# Nanobody variants against a Bacillus MinD family ATPase domain protein

The target was a MinD family ATPase domain protein from Bacillus.

Target sequence: MEYTTTCNLELSERFDYVTIDLEKQFFCIDVVNLQSNTAVLKISINLEKDETMVEGNIIQYDTLYIDTLLQGLKCIAQTCIDRNLRNQEELFAFLEEN

Starting nanobody, numbered sequentially along the chain: QVQLVESGGGMVQPGGSLRLSCAASGFTISNNVMSWVRRAPGKGPEWVSDISWDLGLTYYADSVKGRFTISRDNAKNTLYLQMNSLKPEDTALYYCVKIHFSRYGFTESWGQGTQVTVSS

Co-folded model of the target and the binder:
């Protein structure tokens, strides 16, 4: 039996969780290009209304990346609610432990 | 070292069922978002399903809702995909994917895939 692993570590971007609002169930995330230090995508998620909005040039990303990102961010948003993570620092501490 | 080994694929008639398994080593699956992704002949990869961290919340693509069920066995460190009511359009190479989110986005580790073929 053959094991195969692929790690696509890419340090070209960071995620800034600029809004975490547990009461409104509303989340804003900037995808920031590390070389330019500018937001290339701005993503908002309203879990109460089941709405996701993306601003920016999504065509530079393949479809799987965008789908994985948006679903993952919805998971993160719900986790913030379930675990009462009220700001980016609390979220990052959680992500680093898990 | 992270390792993902898929199994359980095969050939099945339309309407049939299969259960895919993904044995994970080198990490704890409940500490990660685990995903099934498939690639049909001549198409790019398509997200199928996720199961989240220790809370185990599950998500599905519209094309598989109600037919597929993602689950995991934390004691065996194994991810599953139960596929029911299979259709020819489900024919694909199915990959188990470990997804780890951080302040720098996410990273992915992929298995080799297991082939599912649905044909009459």
């Amino acid at each position: 039996m053959e094991y195969t692993t692929t790690c696509n570590l890419e340090l070209s971007e960071r995620f800034d969780y600029v809004t975490i609002d547990l009461e409104k169930q509303f989340f804003c995330i900037d995808v920031v290009n590390l070389q330019s230090n500018t937001a290339v995508l701005k993503i908002s998620i309203n879990l109460e209304k089941d709405e996701t909005m993306v601003e920016g040039n999504i065509i530079q990303y393949d479809t799987l990346y965008i789908d994985t990102l948006l679903q993952g961010l919805k998971c993160i948003a719900q986790t913030c609610i379930d675990r009462n993570l009220r700001n980016q620092e609390e979220l990052f501490a959680f992500l680093e432990e898990n | 070292q992270v390792q993902l080994v898929e199994s359980g694929g095969g050939m099945v008639q339309p309407g049939g069922s299969l259960r895919l398994s993904c044995a994970a080593s080198g990490f704890t699956i409940s500490n990660n978002v685990m995903s099934w992704v498939r690639r049909a002949p001549g198409k790019g990869p398509e997200w199928v399903s996720d199961i989240s961290w220790d809370l185990g919340l599950t998500y599905y693509a519209d094309s598989v809702k109600g037919r597929f069920t993602i689950s995991r066995d934390n004691a065996k460190n194994t991810l599953y995909l139960q596929m029911n009511s299979l259709k020819p359009e489900d024919t694909a190479l199915y990959y188990c994917v470990k997804i780890h989110f951080s302040r720098y986005g996410f990273t992915e580790s992929w298995g080799q895939g297991t082939q599912v073929t649905v044909s009459s």

Every structure and binding outcome below was predicted from a modeled interface, and none was measured.

## CDR3 and the neighboring CDR2 loop

Together, F101L, R103L and G105A in CDR3 were a predicted loss for binding relative to the parent sequence, meaning the best design so far. In the parent, Phe101 lay against target Phe15, Gly72 and Ile76, and Gly105 grazed target Phe15. Binder Arg103 rested on target Phe92 and shared a backbone hydrogen bond with target Phe15. The variant could not be placed reliably on the target, and no single change could be blamed.

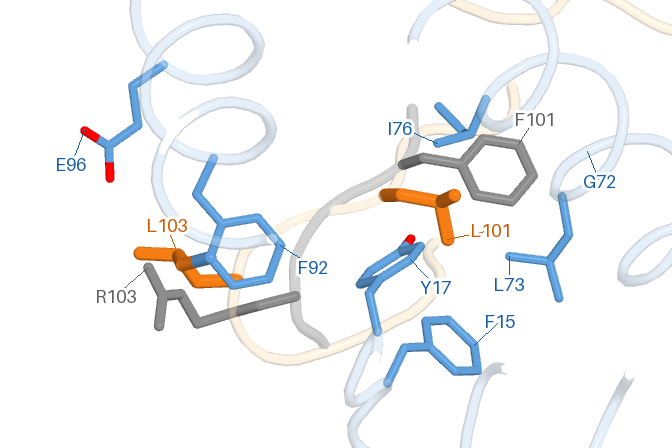
F101L and R103L near target Phe15, Gly72, Ile76 and Phe92, with old side chains in gray, new ones in orange and target residues in blue. In every panel, a dashed line is a polar contact in that particular model; the text counts only contacts that most of the models share.

Predicted binding by the variant carrying F101Y, R103S and G105D trailed that of the parent. These changes added a hydroxyl to a ring in a nonpolar site, shortened the side chain beside target Phe92 and put a charge near target Phe15. Each could have been costly, but the modeled complex was too uncertain to distinguish them.

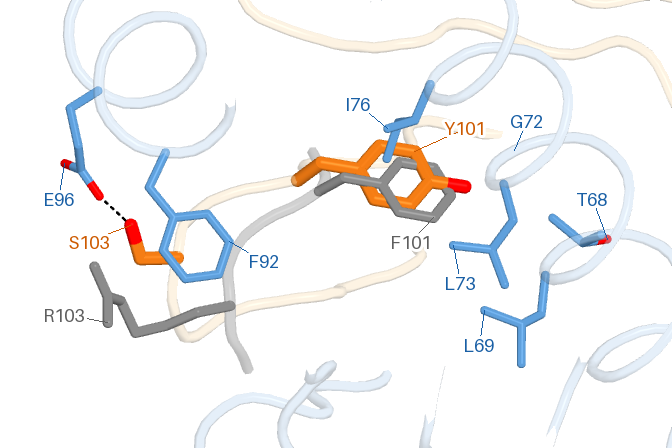
F101Y and R103S with target Leu69, Gly72, Ile76 and Phe92.

For the W53Y, F101L and R103Y variant, binding was expected to be weaker than the parent's. Trp53 in CDR2 had spanned target Cys75, Ile76, Phe94 and Leu95, a broad hydrophobic patch that the smaller tyrosine might cover less well. No dependable pose emerged, and this effect could not be separated from those of the CDR3 changes.

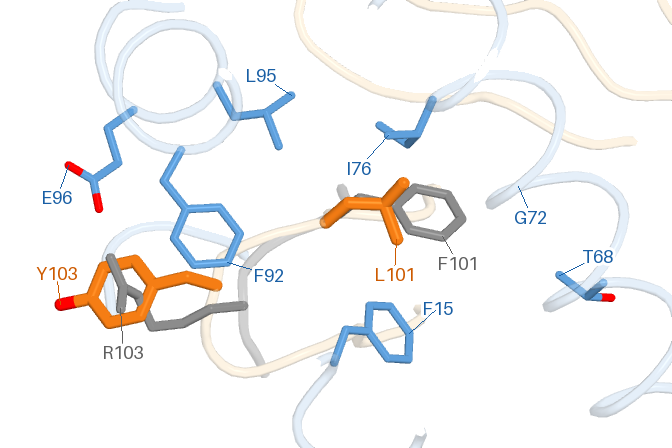
F101L and R103Y beside target Phe15, Ile76, Phe92 and Leu95.

The complex with the binder bearing Y104N was predicted to be looser than with the parent. Tyr104 in CDR3 had leaned on target Leu11 and Arg14. Asparagine is shorter and lacks a ring, so it probably could not supply the same packing surface, although its contacts remained unresolved.

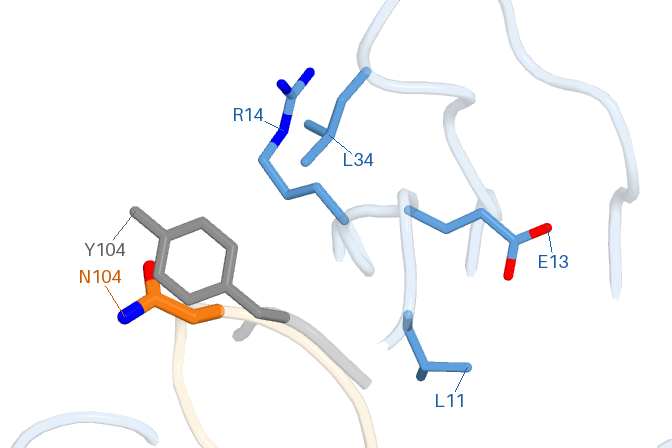
Y104N with target Leu11, Glu13, Arg14 and Leu34.

Predicted affinity was compromised by F101L alone. The parent's phenylalanine bridged target Phe15, on a strand, and target Gly72 and Ile76, on a helix. Leucine is also hydrophobic but gave no reliable pose, suggesting that the ring's reach or flat shape mattered.

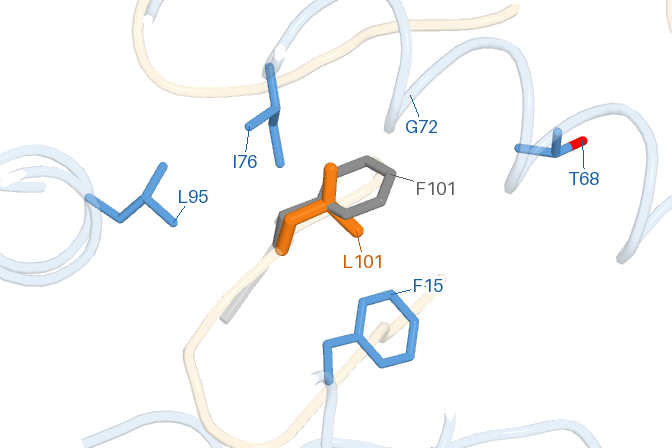
F101L among target Phe15, Gly72, Ile76 and Leu95.

The combination of S102N, R103K and F106M was a computed loss for binding. Binder Ser102 had only brushed target Phe15, Tyr17 and Leu95, whereas binder Phe106 sat against target Tyr65, Thr68 and Leu69. Lysine preserved the charge at position 103, but methionine exchanged a rigid ring for a flexible chain. Poorer packing on the helix was one possible cause, which the uncertain structure could not confirm.

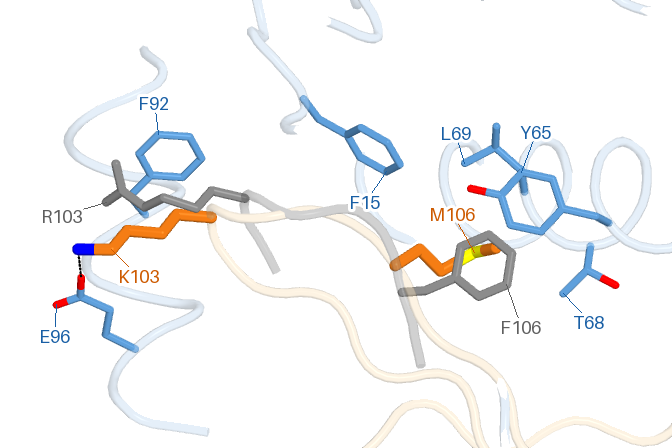
F106M and R103K near target Tyr65, Thr68, Leu69 and Phe92.

Modeled binding by the L55F variant resembled that of the parent. Both leucine and phenylalanine at this CDR2 position contacted target Asp82, and framework Trp110 picked up a contact with target Tyr3. A larger nonpolar group apparently offered little to an acidic neighbor, and the change was not kept.

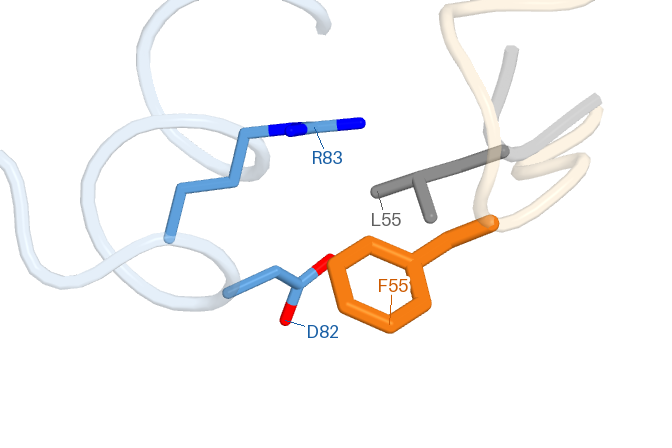
L55F beside target Asp82 and Arg83.

With R103Y alone, binding was expected to be weaker than the parent's. Arginine at this CDR3 position had contacted target Phe92 while its backbone bonded to target Phe15. Tyrosine could in principle make the same bond, so the loss may have reflected side-chain shape or charge. The variant had no trustworthy pose to settle the question.

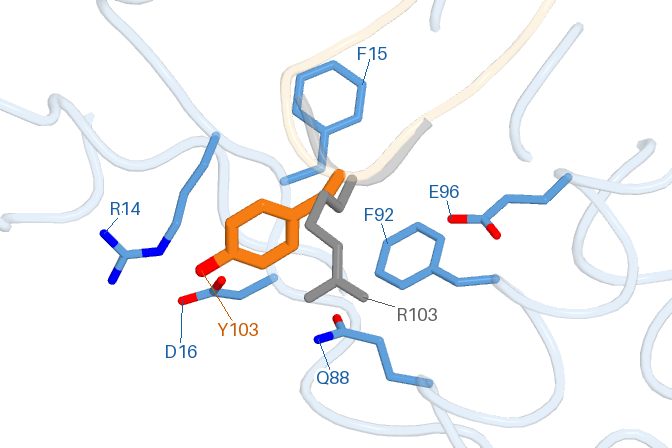
R103Y with target Phe15, Asp16, Phe92 and Glu96.

The H100G binder was predicted to form a looser complex than the parent. His100 in CDR3 had made only glancing contact with target Leu95 and Asn98, which did not explain the result. Glycine may have made the loop too flexible next to binder Phe101, although the bound arrangement was uncertain.

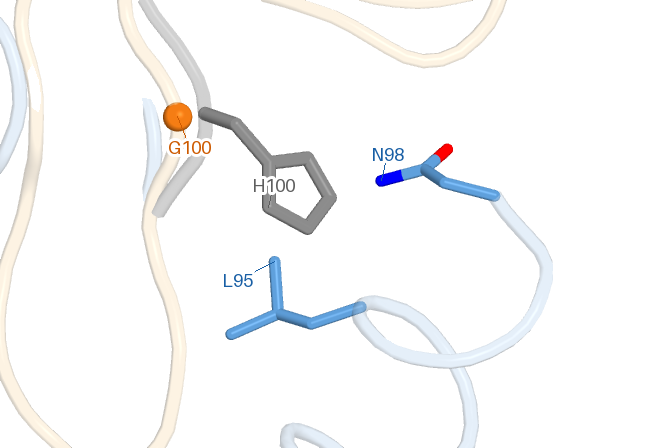
H100G near target Leu95 and Asn98.

Computed affinity was reduced by L55K, R103P and E108L together. Binder Leu55 had contacted target Asp82, and binder Glu108 had skimmed target Thr6, Cys7 and Thr68. Proline restricts the backbone and lacks an amide hydrogen, so it could have disrupted the pairing of position 103 with target Phe15. No reliable complex was obtained, and the other changes may also have contributed.

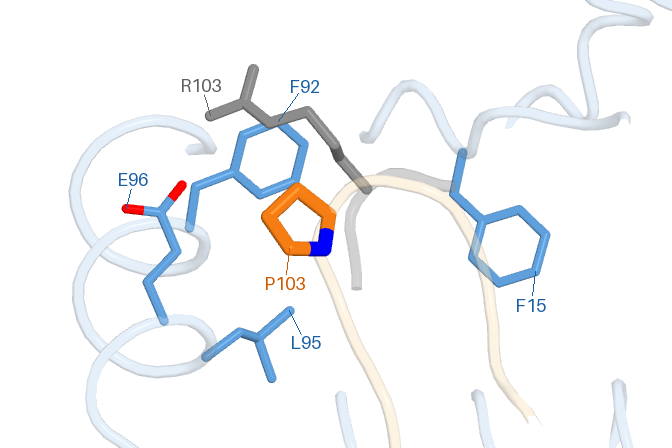
R103P beside target Phe15, Phe92, Leu95 and Glu96.

F101V was a predicted loss for binding. Valine is short and branches close to the backbone, so it probably could not span target Phe15, Gly72 and Ile76 as the ring had. As with leucine at this position, the binder could not be positioned with confidence.

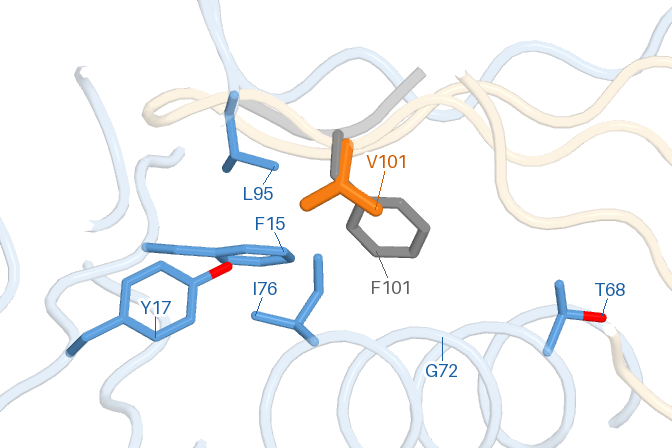
F101V among target Phe15, Tyr17, Gly72 and Ile76.

Predicted binding by the G105L variant fell behind that of the parent. Binder Gly105 lay just within reach of target Phe15, and the placement of leucine was unresolved. A bulky side chain may have crowded the site or disfavored a CDR3 backbone shape accessible to glycine.

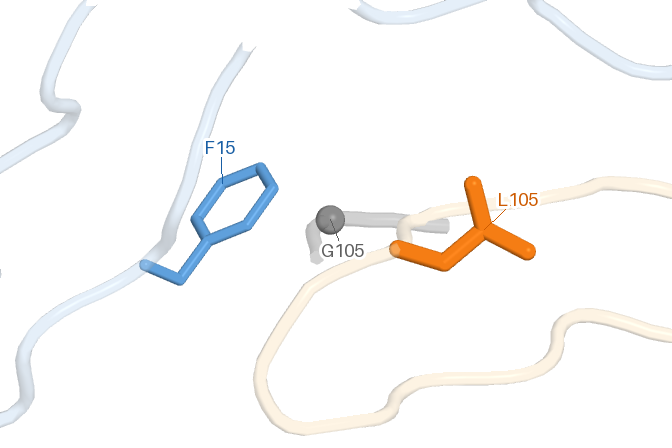
G105L next to target Phe15.

## CDR1 and CDR2 along the target helix

For the L55R variant, binding was expected to be stronger than the parent's. Arginine retained leucine's contact with target Asp82 and added a salt bridge to it. Because phenylalanine had been neutral here, the gain probably came from complementary charge more than from size. This variant became the parent sequence.

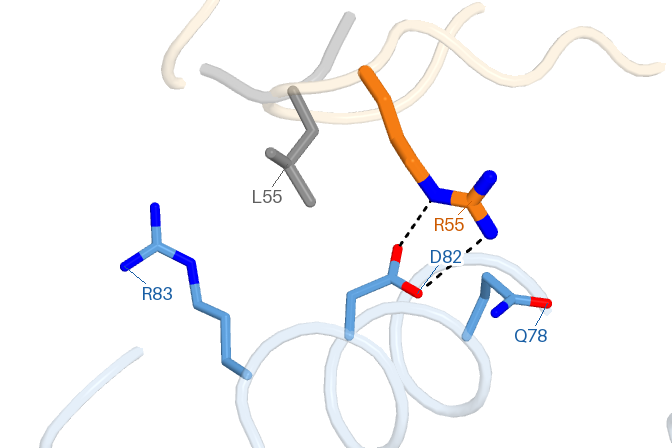
L55R with target Gln78, Asp82 and Arg83.

Adding V33F in CDR1 gave a complex predicted to be tighter than the parent's. Valine had reached target Cys75, whereas phenylalanine covered both Cys75 and Gly72. Binder Phe101 also gained a contact with target Leu95. A glycine leaves a shallow hollow on a helix, which the larger side chain plausibly filled. V33F was carried forward with L55R.

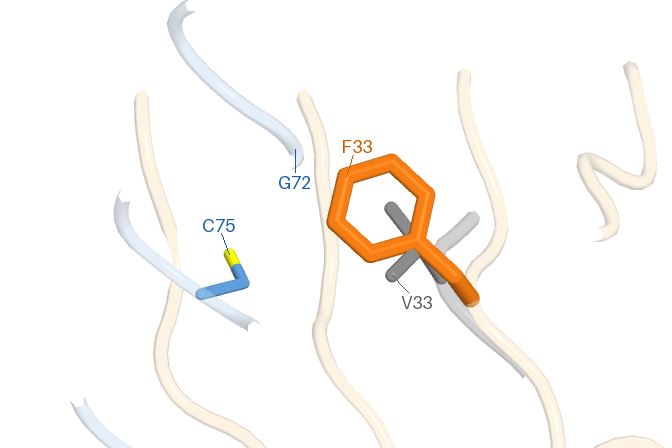
V33F against target Gly72 and Cys75.

Predicted affinity was improved by F33I, L57Y and T107H together. Isoleucine preserved the contacts with target Gly72 and Cys75, so these did not require a ring. In CDR2, Leu57 had contacted target Gln78, and tyrosine kept that contact while extending to target Asp82 and hydrogen bonding with it. In CDR3, Thr107 had grazed target Cys7, but histidine made no consistent contact. Binder Phe101 also gained packing against target Phe15, Leu69 and Leu73.

The new hydrogen bond was a plausible source of the gain, but no variant isolated it. All three changes entered the parent sequence.

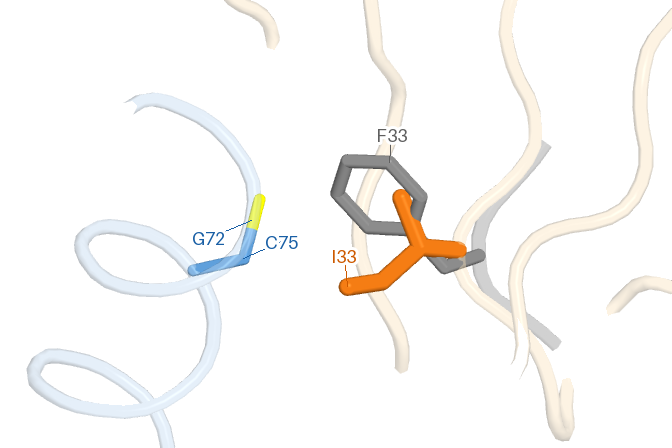
F33I against target Gly72 and Cys75.

## Tyr59 in CDR2 and Glu108 in CDR3

The combination of Y59W, G105F and E108H was a large predicted loss for binding. Tryptophan kept tyrosine's contact with target Cys75 and added target Lys74. Phenylalanine met target Arg14, where glycine had only brushed target Phe15. Histidine lightly touched target Tyr65 as well as Thr68, which glutamate had grazed.

Despite these added contacts, the binder shifted on the target. Its Phe101 lost contact with target Phe15, and its Arg103 lost the backbone hydrogen bond to that residue, forming salt bridges with target Glu89 and Glu96. The new interactions apparently did not make up for losing hold of the strand, although the shift could not be assigned to one change.

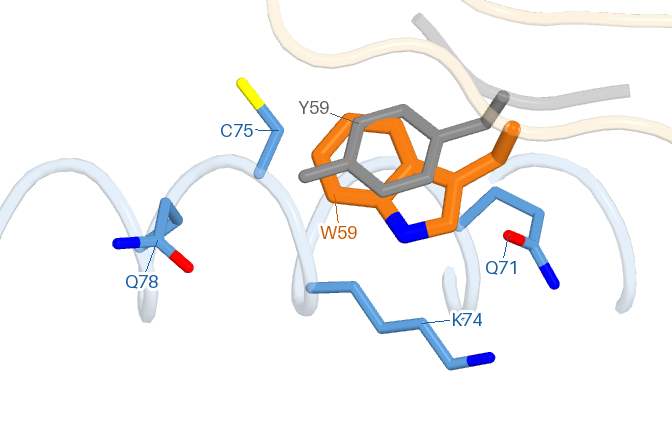
Y59W near target Gln71, Lys74, Cys75 and Gln78.

Modeled binding by the R55K, Y59S and E108V variant trailed far behind that of the parent. Lysine did not maintain arginine's salt bridge with target Asp82, and serine lost tyrosine's contact with target Cys75. Valine settled against target Thr68, which glutamate had scarcely reached.

The binder again moved. Its Asp50 and Tyr57 gained contacts with target Cys75, and its Arg103 paired with target Glu96. However, binder Tyr57 lost its hydrogen bond to target Asp82, Arg103 its backbone bond to target Phe15, and Tyr104 its contact with target Arg14. Disruption of both CDR2 and CDR3 probably accounted for the size of the loss.

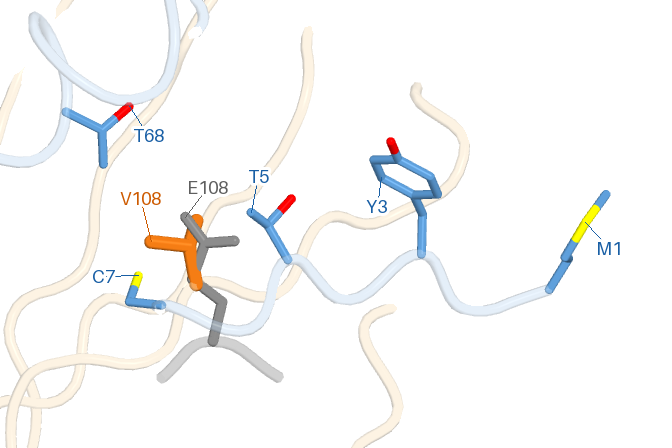
E108V with target Tyr3, Thr5, Cys7 and Thr68.

For E108I alone, binding was expected to be far weaker than the parent's. Isoleucine turned a marginal contact with target Thr68 into direct packing, and the binder shifted. Its Arg103 again gained a salt bridge with target Glu96 and lost the backbone bond to target Phe15, while its Tyr104 left target Arg14.

One change thus reproduced much of the preceding rearrangement. A hydrophobic side chain here may have drawn CDR3 toward the helix and away from the strand, or glutamate may have supported the loop in a way that its target contacts did not reveal.

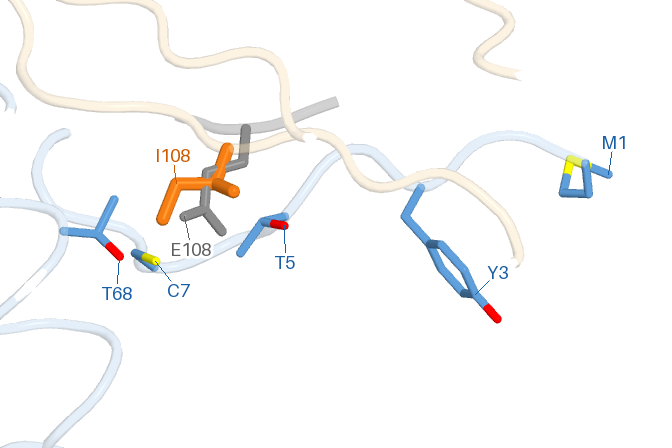
E108I with target Tyr3, Thr5, Cys7 and Thr68.

## The whole interface

The best design carried V33I, L55R, L57Y and T107H relative to the start. Its predicted binding was far better than the starting nanobody's, and its interface was modeled with confidence.

Best sequence: QVQLVESGGGMVQPGGSLRLSCAASGFTISNNIMSWVRRAPGKGPEWVSDISWDRGYTYYADSVKGRFTISRDNAKNTLYLQMNSLKPEDTALYYCVKIHFSRYGFHESWGQGTQVTVSS

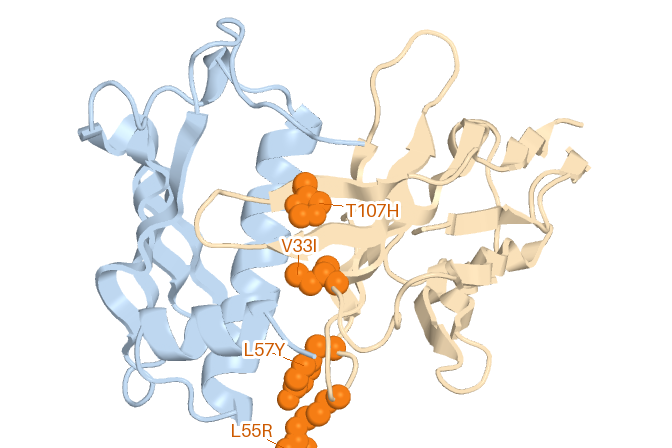
The whole complex, with the target in pale blue, the binder in pale orange and side chains that differ from the start as orange spheres.

The predictions favored a binder whose CDR3 held the target's strand and adjacent helix together. This meant phenylalanine at 101 between target Phe15 and the helix, arginine at 103 with its backbone bonded to target Phe15, and tyrosine at 104 against target Arg14. Binder Phe106 and Trp53 supplied broad aromatic packing, although neither was changed alone. Framework Val37, Pro45 and Trp110 gathered around target Leu64 and were not varied.

Along the helix, the predictions favored a hydrophobic residue larger than valine at binder position 33, over target Gly72 and Cys75. Farther along they favored polar partners, with binder Arg55 and Tyr57 engaging target Asp82 and the unchanged Asp54 pairing with target Arg83.

They disfavored smaller aliphatic residues at binder position 101, tyrosine at 103, asparagine at 104, glycine at 100, bulk at 105 and hydrophobic replacements for Glu108. The last three positions made little contact with the target yet still mattered, and added contacts did not improve predicted binding in any variant that lost the backbone bond to target Phe15.